# Nanobody mutations against a DUF5615 domain-containing protein

The target is a DUF5615 domain-containing protein from Bacteroidota, and the sequence shown may be one domain of it.

Target sequence: MKILLDENLPKQLKIDFGTDYYVKTVRDMDWLGKKNGELLGLIVFNGFDYFITIDKNLRHQQNLDRIELKIFLLLAVNNRRESLQVLVDKIKNKIKEGNLQKINEIS

Starting nanobody, numbered sequentially along the chain: QVQLVESGGGLVQAGGSLRLSCAASGITVRNYVMAWYRQDPGKQRALVARIARGDYTRYDDSVKGRFTISRDNAKNTVHLQMNSLKPEDTAVYYCNALDAVTLRYYWGQGTQVTVSS

Here is the predicted structure of the unmutated complex.
């Protein structure tokens, strides 16, 4: 399974996912500055299954309905690793359970 | 003009196999996200299998381990090998291409797969 972390997330979250997932960041892919439909197109074209972000405005992207991508929207007080790492286990459990929506809020 | 033409559908007994083919023209399959969808009567089209850049594949859980998507860039074709077929696999199967720049879909006309018990 391929996971893309949005640019504002701490890259150390890659460790928290463990070795069962292929995890890259927007920075790892050299996709900084890609916005809106361009980023979504790159995500899908490169075979990512999941996109993890704190950007609540992503819900309003019209192009989401056109693509096969599942999104995890993290609802935390800040983007520090210690605040977000507890959410990683919830994401892994949601993936194992299945029945994901297009956008899955994790808090 | 983009054209996707499916072939290889038909009637098969449960436990049997079929290989679907999709011939593409007007696009290069290497540069598109290629997929197979299926549509049960009265339902929306559902993703069966997808192949992305670098031959990364993704399958619906109901077909995982039984179906294999592949592409032949030299022949500009995409295939779906369907093994261990079940009656619930009965559907119209559609070849699909996604333009990753415009996020627009192109569809074939579909091919019927019928799996008898």
């Amino acid at each position: 399974m391929k996971i893309l972390l949005d640019e504002n997330l701490p890259k150390q979250l890659k460790i928290d996912f463990g070795t069962d997932y292929y995890v890259k960041t927007v920075r790892d892919m050299d996709w900084l500055g890609k916005k809106n439909g361009e980023l979504l197109g790159l995500i899908v074209f490169n075979g990512f299954d999941y996109f993890i972000t704190i950007d609540k405005n992503l819900r309003h992207q019209q192009n989401l309905d056109r693509i096969e991508l599942k999104i995890f929207l993290l609802l935390a007080v800040n983007n520090r690793r210690e605040s977000l790492q507890v959410l990683v286990d919830k994401i892994k459990n949601k993936i194992k359970e299945g029945n994901l929506q297009k956008i899955n809020e994790i808090s | 003009q983009v054209q996707l033409v499916e072939s290889g559908g038909g009637l098969v007994q449960a436990g049997g196999s079929l290989r679907l083919s999709c011939a593409a023209s007007g696009i290069t399959v290497r540069n598109y996200v290629m997929a197979w969808y299926r549509q049960d009567p009265g339902k929306q089209r559902a993703l069966v299998a997808r192949i992305a850049r670098g031959d990364y594949t993704r399958y619906d859980d109901s077909v995982k381990g039984r179906f294999t998507i592949s592409r032949d860039n030299a022949k500009n074709t995409v295939h779906l090998q369907m093994n261990s077929l079940k009656p619930e696999d009965t559907a119209v199967y559609y070849c699909n291409a996604l333009d990753a720049v415009t996020l627009r879909y192109y569809w074939g006309q579909g091919t019927q797969v019928t799996v008898s018990s």

Structures and outcomes alike are computed, not measured, so every effect on binding described here is a model's prediction.

## CDR1 and CDR3 near Phe45 and Arg66

Step 1: what does Y32Q do in CDR1? In the starting design, the binder's Tyr32 makes only light contact with the target's Phe45.

Prediction: binding is reduced, and the starting design stays the current lead. The model gives no reliable placement for Gln32, so its contacts can't be read. A polar side chain probably suits the nonpolar Phe45 less well.

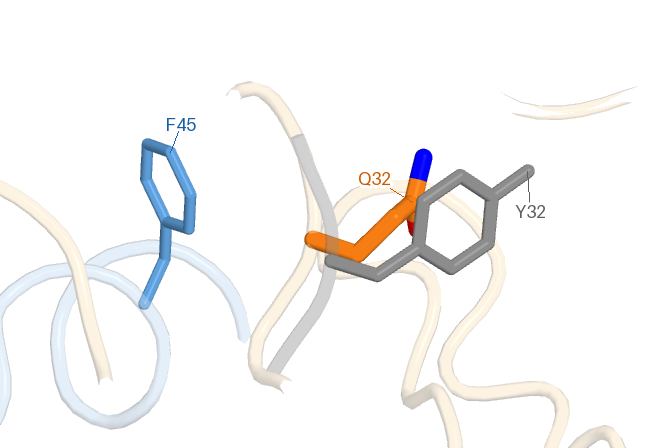
Close-up of Y32Q near the target's Phe45, with the old side chain gray, the new one orange and the target's residues blue. Only one of the repeated predictions is pictured each time, with dashes for its possible hydrogen bonds; some don't hold up in repeat predictions, and the text doesn't count them.

Step 2: what happens when T102W and Y105E are made together in CDR3? The binder's Thr102 has no steady contact with the target, while Tyr105 packs against the target's Arg66 and hydrogen-bonds to its backbone.

Prediction: binding is greatly reduced, and the current lead is kept. Neither new side chain is placed with confidence. Trp102 adds bulk and Glu105 trades an aromatic ring for a negative charge; either could be to blame, and this step can't separate them.

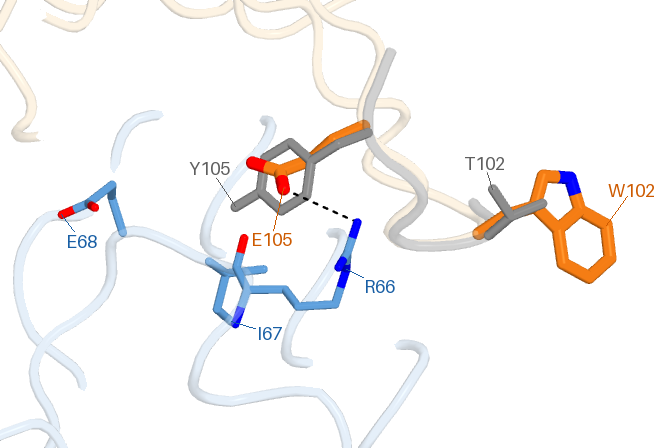
Close-up of Y105E and T102W, with the target's Arg66, Ile67 and Glu68.

Step 3: what does T102S do on its own? Again, the binder's Thr102 touches nothing on the target steadily.

Prediction: binding is unchanged, so the current lead stands. Ser102 has no steady contact either. Swapping one small polar residue for another, away from the target, plausibly matters little.

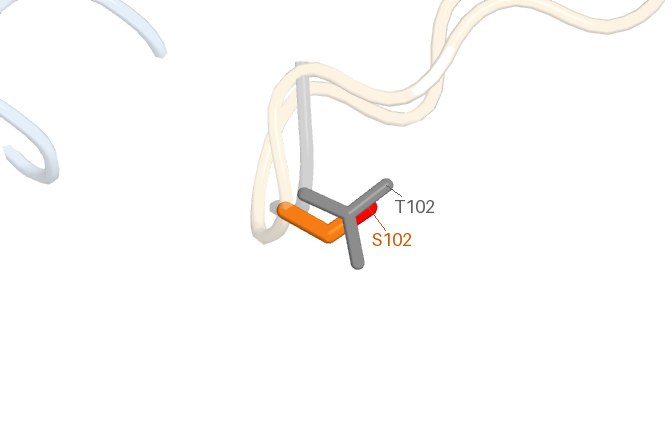
Close-up of T102S, where no target residue is close enough to be drawn.

Step 4: how does the design respond to Y32S combined with L103Y? The binder's Tyr32 lightly touches the target's Phe45, and Leu103 in CDR3 packs on the target's Asn63 and Ile67.

Prediction: binding is reduced, and the mutations are not carried forward. Neither new residue has a dependable pose. Ser32 is small and polar, which may cost contact with Phe45, but the share owed to Tyr103 remains unknown.

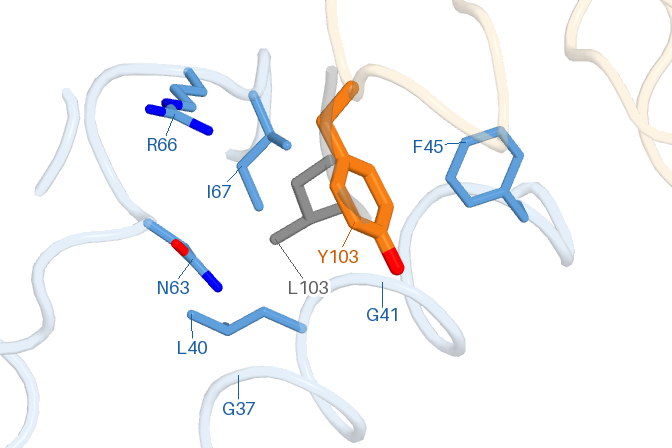
Close-up of L103Y, with the target's Gly37, Leu40, Gly41, Phe45, Asn63, Arg66 and Ile67.

## CDR2 at Phe45, CDR3 at Ile67

Step 5: what does R53H change in CDR2? The binder's Arg53 packs on the target's Phe45 and Asn46, hydrogen-bonds to Asn46, and shares a backbone-to-backbone hydrogen bond with Phe45.

Prediction: binding is improved, and R53H becomes part of the current lead. His53 keeps the backbone hydrogen bond and the packing on Phe45 but gives up both contacts with Asn46. Elsewhere, the binder's Arg50 gains a hydrogen bond to the backbone of the target's Gly47. The aromatic ring of histidine may suit Phe45 better than arginine's long charged chain.

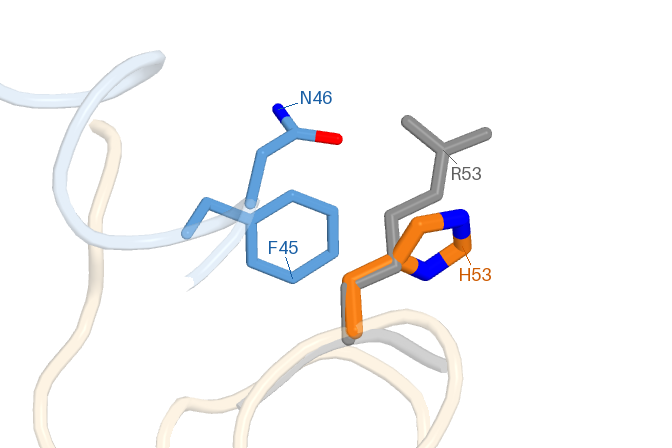
Close-up of R53H, with the target's Phe45 and Asn46.

Step 6: what do V29I and L103F do together? The binder's Val29, in CDR1, has no steady target contact; Leu103 packs on the target's Asn63 and Ile67.

Prediction: binding is improved, and both mutations join the current lead. Ile29 still touches nothing steadily. Phe103 keeps the old contacts, adds packing on the target's Leu40 and Gly41, and forms a hydrogen bond from its own backbone to Arg66. The larger nonpolar ring is the likelier source of the gain, though the pair was not split.

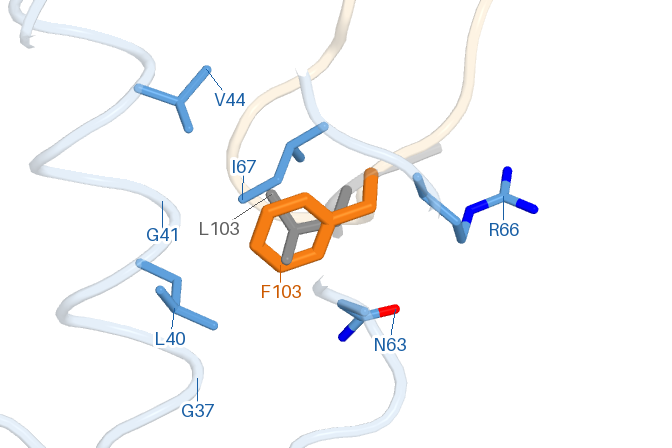
Close-up of L103F, with the target's Gly37, Leu40, Gly41, Val44, Asn63, Arg66 and Ile67.

## CDR2 near Lys2 and Gly47

Step 7: can CDR2 take A52Y and Y56N together? The binder's Ala52 lightly touches the target's Val44, Phe45, Asn46 and Gly47, while Tyr56 packs on the target's Lys2.

Prediction: binding is reduced, and the current lead is unaltered. Tyr52 packs on Gly47, but Asn56 only grazes Lys2 and Asn46, and the binder's Arg50 loses its contacts with Gly47. Asparagine lacks the ring that covered Lys2, which may contribute; the two effects can't be told apart.

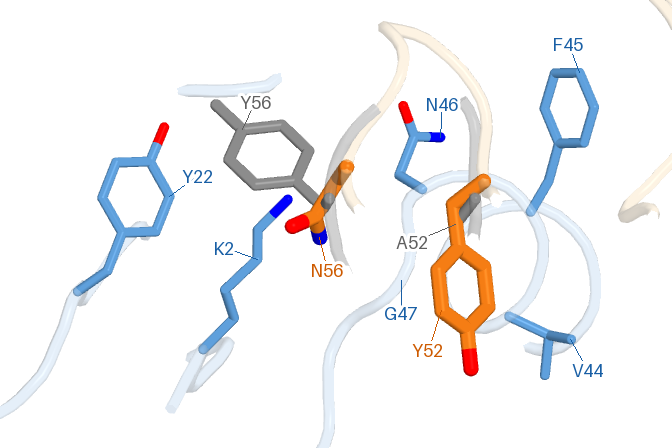
Close-up of A52Y and Y56N, with the target's Lys2, Tyr22, Val44, Phe45, Asn46 and Gly47.

Step 8: what if Y56K is made alone? The binder's Tyr56 packs on the target's Lys2.

Prediction: binding is greatly reduced, and Tyr56 stays in the current lead. Lys56 still packs on Lys2, but now two positive charges sit close together. Their repulsion is a likely reason for the loss.

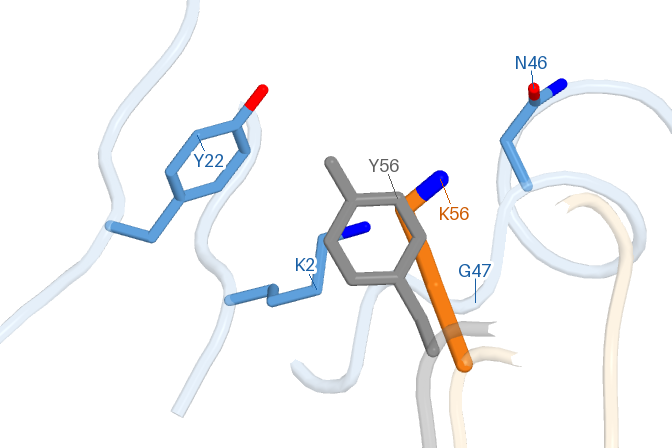
Close-up of Y56K, with the target's Lys2, Tyr22, Asn46 and Gly47.

## The three CDRs at Phe45 and Arg66

Step 9: what do Y32V and Y105L do as a pair? The binder's Tyr32 lightly touches the target's Phe45; Tyr105 packs on Arg66 and hydrogen-bonds to its backbone.

Prediction: binding is improved, and both mutations enter the current lead. Val32 touches Phe45 as lightly as before. Leu105 keeps the packing on Arg66 without the hydrogen bond. Elsewhere, the binder's Tyr37 now packs on the target's Glu68 and Phe103 on Gly37. Nonpolar packing at position 105 may outweigh the lost hydrogen bond, but the pair leaves this open.

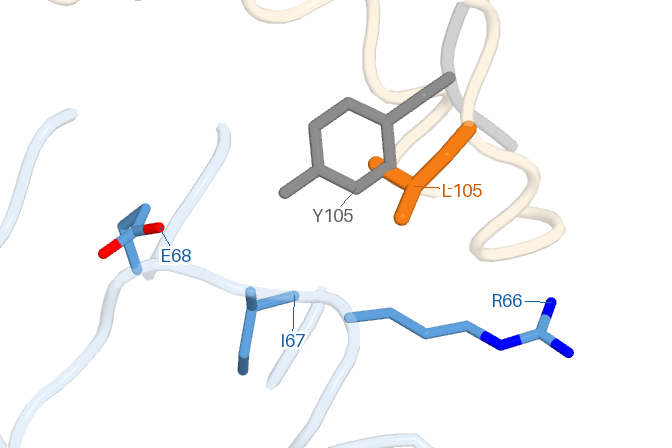
Close-up of Y105L, with the target's Arg66, Ile67 and Glu68.

Step 10: how do H53V and L105Q fare together? The binder's His53 packs on the target's Phe45 and pairs with it backbone to backbone, while Leu105 packs on Arg66.

Prediction: binding is greatly reduced, so the current lead remains. Val53 keeps both contacts with Phe45 and also packs on Asn46. Gln105 hydrogen-bonds to the backbone of Arg66 but no longer packs there, and the binder's Phe103 loses its backbone hydrogen bond to Arg66. The blame can't be assigned from this pair alone.

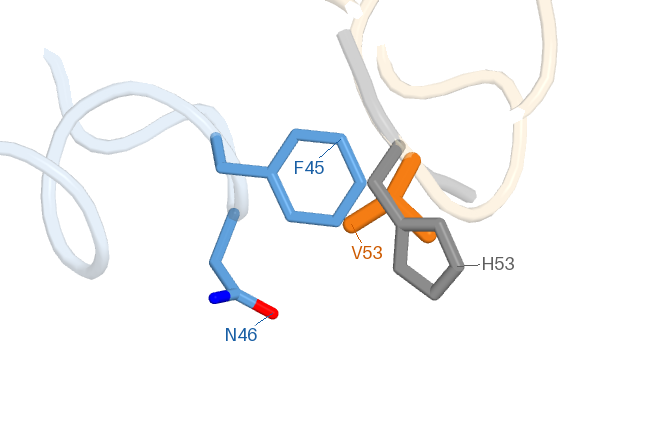
Close-up of H53V, made here alongside L105Q, with the target's Phe45 and Asn46.

Step 11: what does H53V do by itself? The starting contacts of the binder's His53 are the same: packing and a backbone pairing with the target's Phe45.

Prediction: binding is greatly reduced, and His53 is retained. This mutation is therefore enough for a large loss without L105Q. Val53 holds on to Phe45 and adds Asn46, so the listed contacts don't explain the result. The missing aromatic ring is one possible reason.

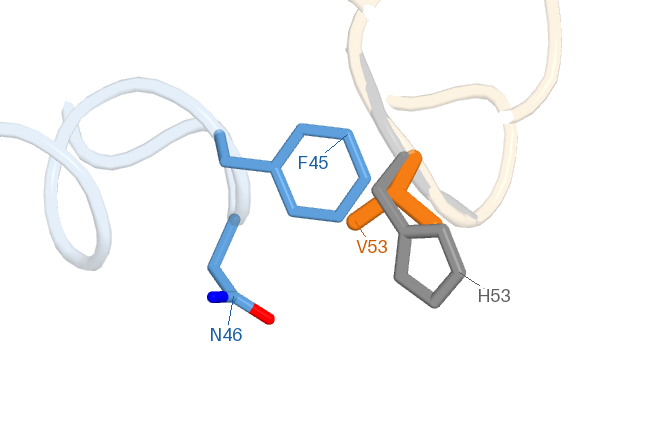
Close-up of H53V as a single mutation, with the target's Phe45 and Asn46.

Step 12: what does V32Y, a return to the original residue, do? The binder's Val32 only lightly touches the target's Phe45.

Prediction: binding is unchanged, and the current lead keeps Val32. Tyr32 makes the same light contact. This suggests that Y32V added little in step 9 and that Y105L probably brought most of that gain.

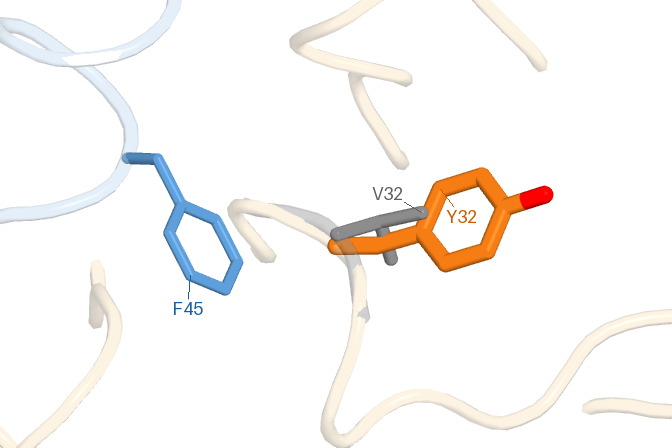
Close-up of V32Y, with the target's Phe45.

## Leu98 and the arginines

Step 13: what do R30K and L98W do together? The binder's Arg30 in CDR1 lightly touches the target's Phe45, and Leu98 in CDR3 lightly touches Val44, Arg66 and Ile67.

Prediction: binding is greatly reduced, and neither mutation is kept. Lys30 still makes a light contact. Trp98 gains packing on Val44 and Ile67 and a hydrogen bond to the backbone of Arg66, yet the binder's Tyr37 loses its contacts with Glu68, and Arg50 its packing on Gly47. Trp98's bulk may disturb these neighbors.

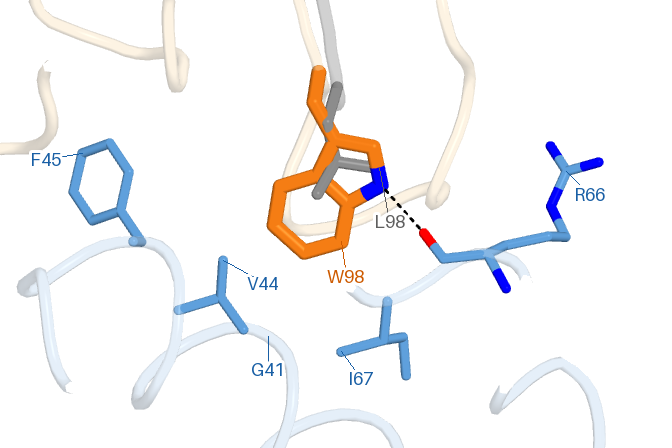
Close-up of L98W, with the target's Gly41, Val44, Phe45, Arg66 and Ile67.

Step 14: what follows from R50N with L98S? The binder's Arg50 in CDR2 forms a salt bridge with the target's Asp49, and it packs on Gly47 and hydrogen-bonds to that residue's backbone. Leu98 has its light contacts with Val44, Arg66 and Ile67.

Prediction: binding is greatly reduced, and the current lead holds. No trustworthy pose shows either new residue. Asparagine has no charge to offer Asp49, a likely part of the loss, though L98S may share in it.

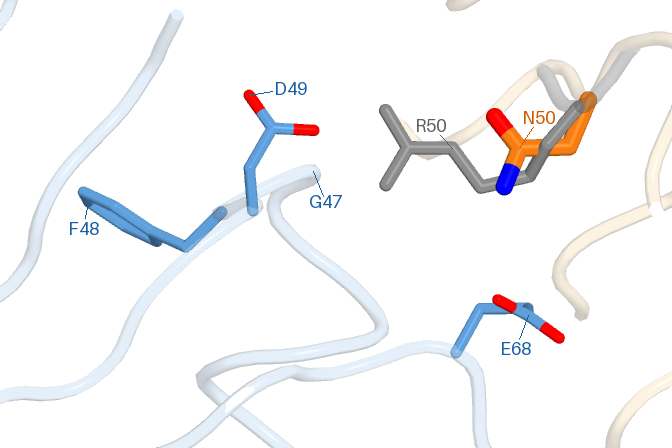
Close-up of R50N, with the target's Gly47, Phe48, Asp49 and Glu68.

Step 15: what if R50F is paired with R104Y? The binder's Arg50 has the same contacts with Asp49 and Gly47, and Arg104 in CDR3 lightly touches the target's Arg66.

Prediction: binding is greatly reduced, and both arginines stay. The new contacts can't be read with confidence. Phe50 can't replace the salt bridge to Asp49, which probably hurts, but the effect of Tyr104 is not isolated.

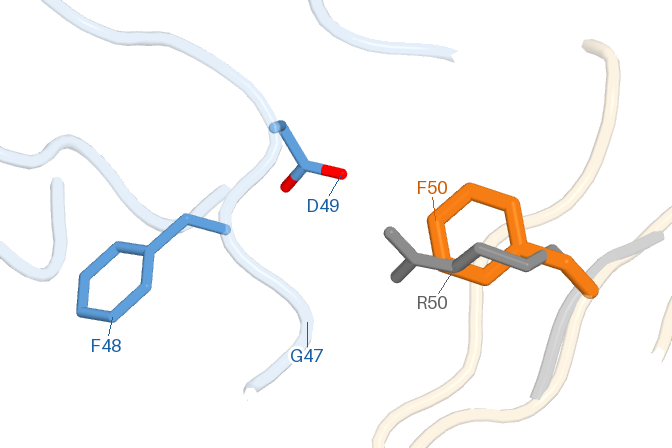
Close-up of R50F laid onto the earlier design's pose, with the target's Gly47, Phe48 and Asp49.

Step 16: what do R58V and L98F do together? In the current lead, the binder's Arg58 in CDR2 hydrogen-bonds to the backbone of the target's Glu68, and Leu98 lightly touches Val44, Arg66 and Ile67.

Prediction: binding is greatly reduced, and the current lead is kept. Val58 only brushes Asp49, while Phe98 packs on Val44 and Ile67. Valine's side chain can't form the lost hydrogen bond, a plausible cause, but the larger residue at 98 may also matter.

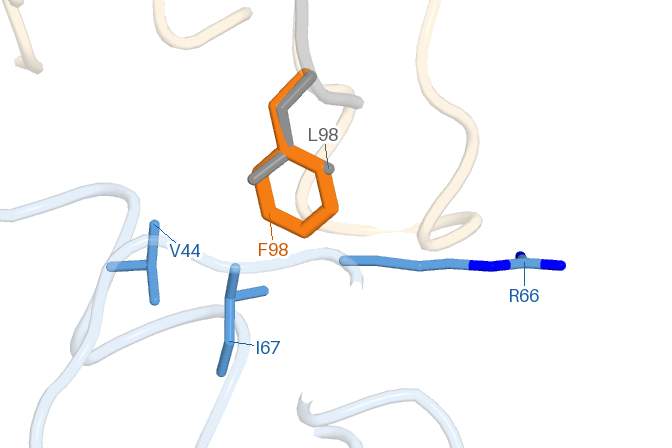
Close-up of L98F, with the target's Val44, Arg66 and Ile67.

## CDR1 and CDR2 around Phe45

Step 17: what does A52D do alone? The binder's Ala52 lightly touches the target's Val44, Phe45, Asn46 and Gly47.

Prediction: binding is greatly reduced, and Ala52 stays. Asp52 has no dependable pose. Putting a negative charge beside largely nonpolar neighbors is a likely problem.

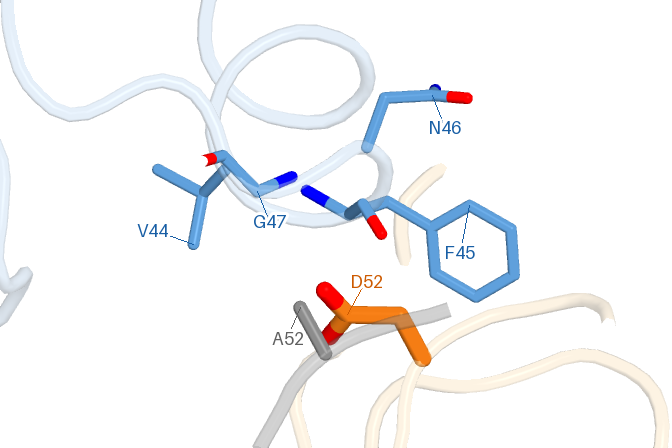
Close-up of A52D, with the target's Val44, Phe45, Asn46 and Gly47.

Step 18: what happens with V33Y and H53W together? The binder's Val33 in CDR1 packs on the target's Phe45, as does His53, which also pairs with it backbone to backbone.

Prediction: binding is greatly reduced, and the current lead is unchanged. Neither new residue is placed reliably. Two larger side chains may crowd the space around Phe45, but their separate effects are unknown.

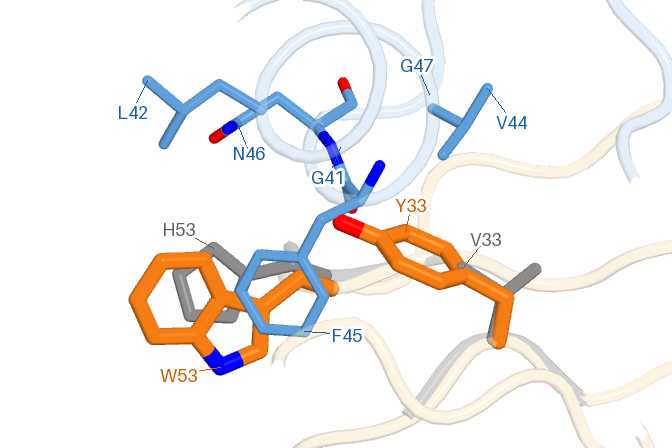
Close-up of V33Y and H53W laid onto the earlier design's pose, with the target's Gly41, Leu42, Val44, Phe45, Asn46 and Gly47.

The best design overall is the lead set in step 9. It carries V29I, Y32V, R53H, L103F and Y105L, and its predicted binding is greatly improved over the starting design.

Best design: QVQLVESGGGLVQAGGSLRLSCAASGITIRNVVMAWYRQDPGKQRALVARIAHGDYTRYDDSVKGRFTISRDNAKNTVHLQMNSLKPEDTAVYYCNALDAVTFRLYWGQGTQVTVSS

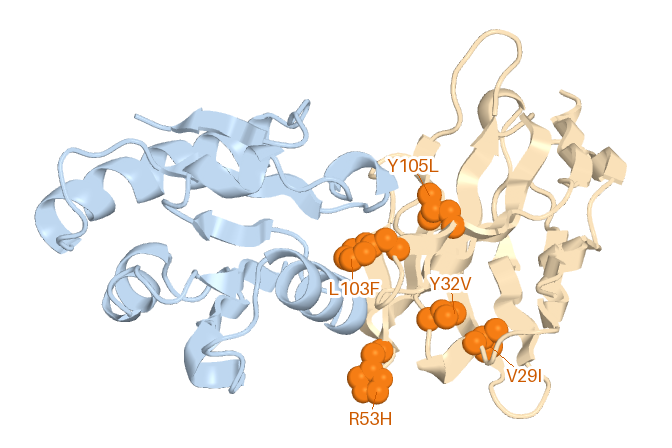
The whole final complex, with the target pale blue, the binder pale orange and the side chains that differ from the start shown as orange spheres.

## What this target wants from a binder

The predictions favor a nonpolar CDR3 contact. Phe103 packs on the target's Gly37, Leu40, Gly41, Asn63 and Ile67, and Leu105 packs on Arg66. Both arrived in pairs, but their partners look minor: position 29 makes no steady contact, and position 32 scores alike with Val or Tyr. Polar residues at 32 came with losses, one of them as a single mutation.

Around the target's Phe45, the predictions favor His53 beside a small Val33. Arginine at 53 is workable but weaker, valine is much worse, and tryptophan was tried only with V33Y. Ala52 is best left small and uncharged: Asp alone is very costly, while Tyr was tested only in a pair.

Arg50 and Arg58 appear to supply useful charge and hydrogen bonds near the target's Asp49 and Glu68. Every replacement there came with a large loss, though always alongside another mutation. Near the target's Lys2, an aromatic Tyr56 is favored, and a positive charge should be avoided.

Leu98 is the cautious choice, since Trp, Ser and Phe all appear in much weaker designs, never alone. The broader lesson is that more contacts don't guarantee a better prediction: Val53 gains a neighbor and still does far worse.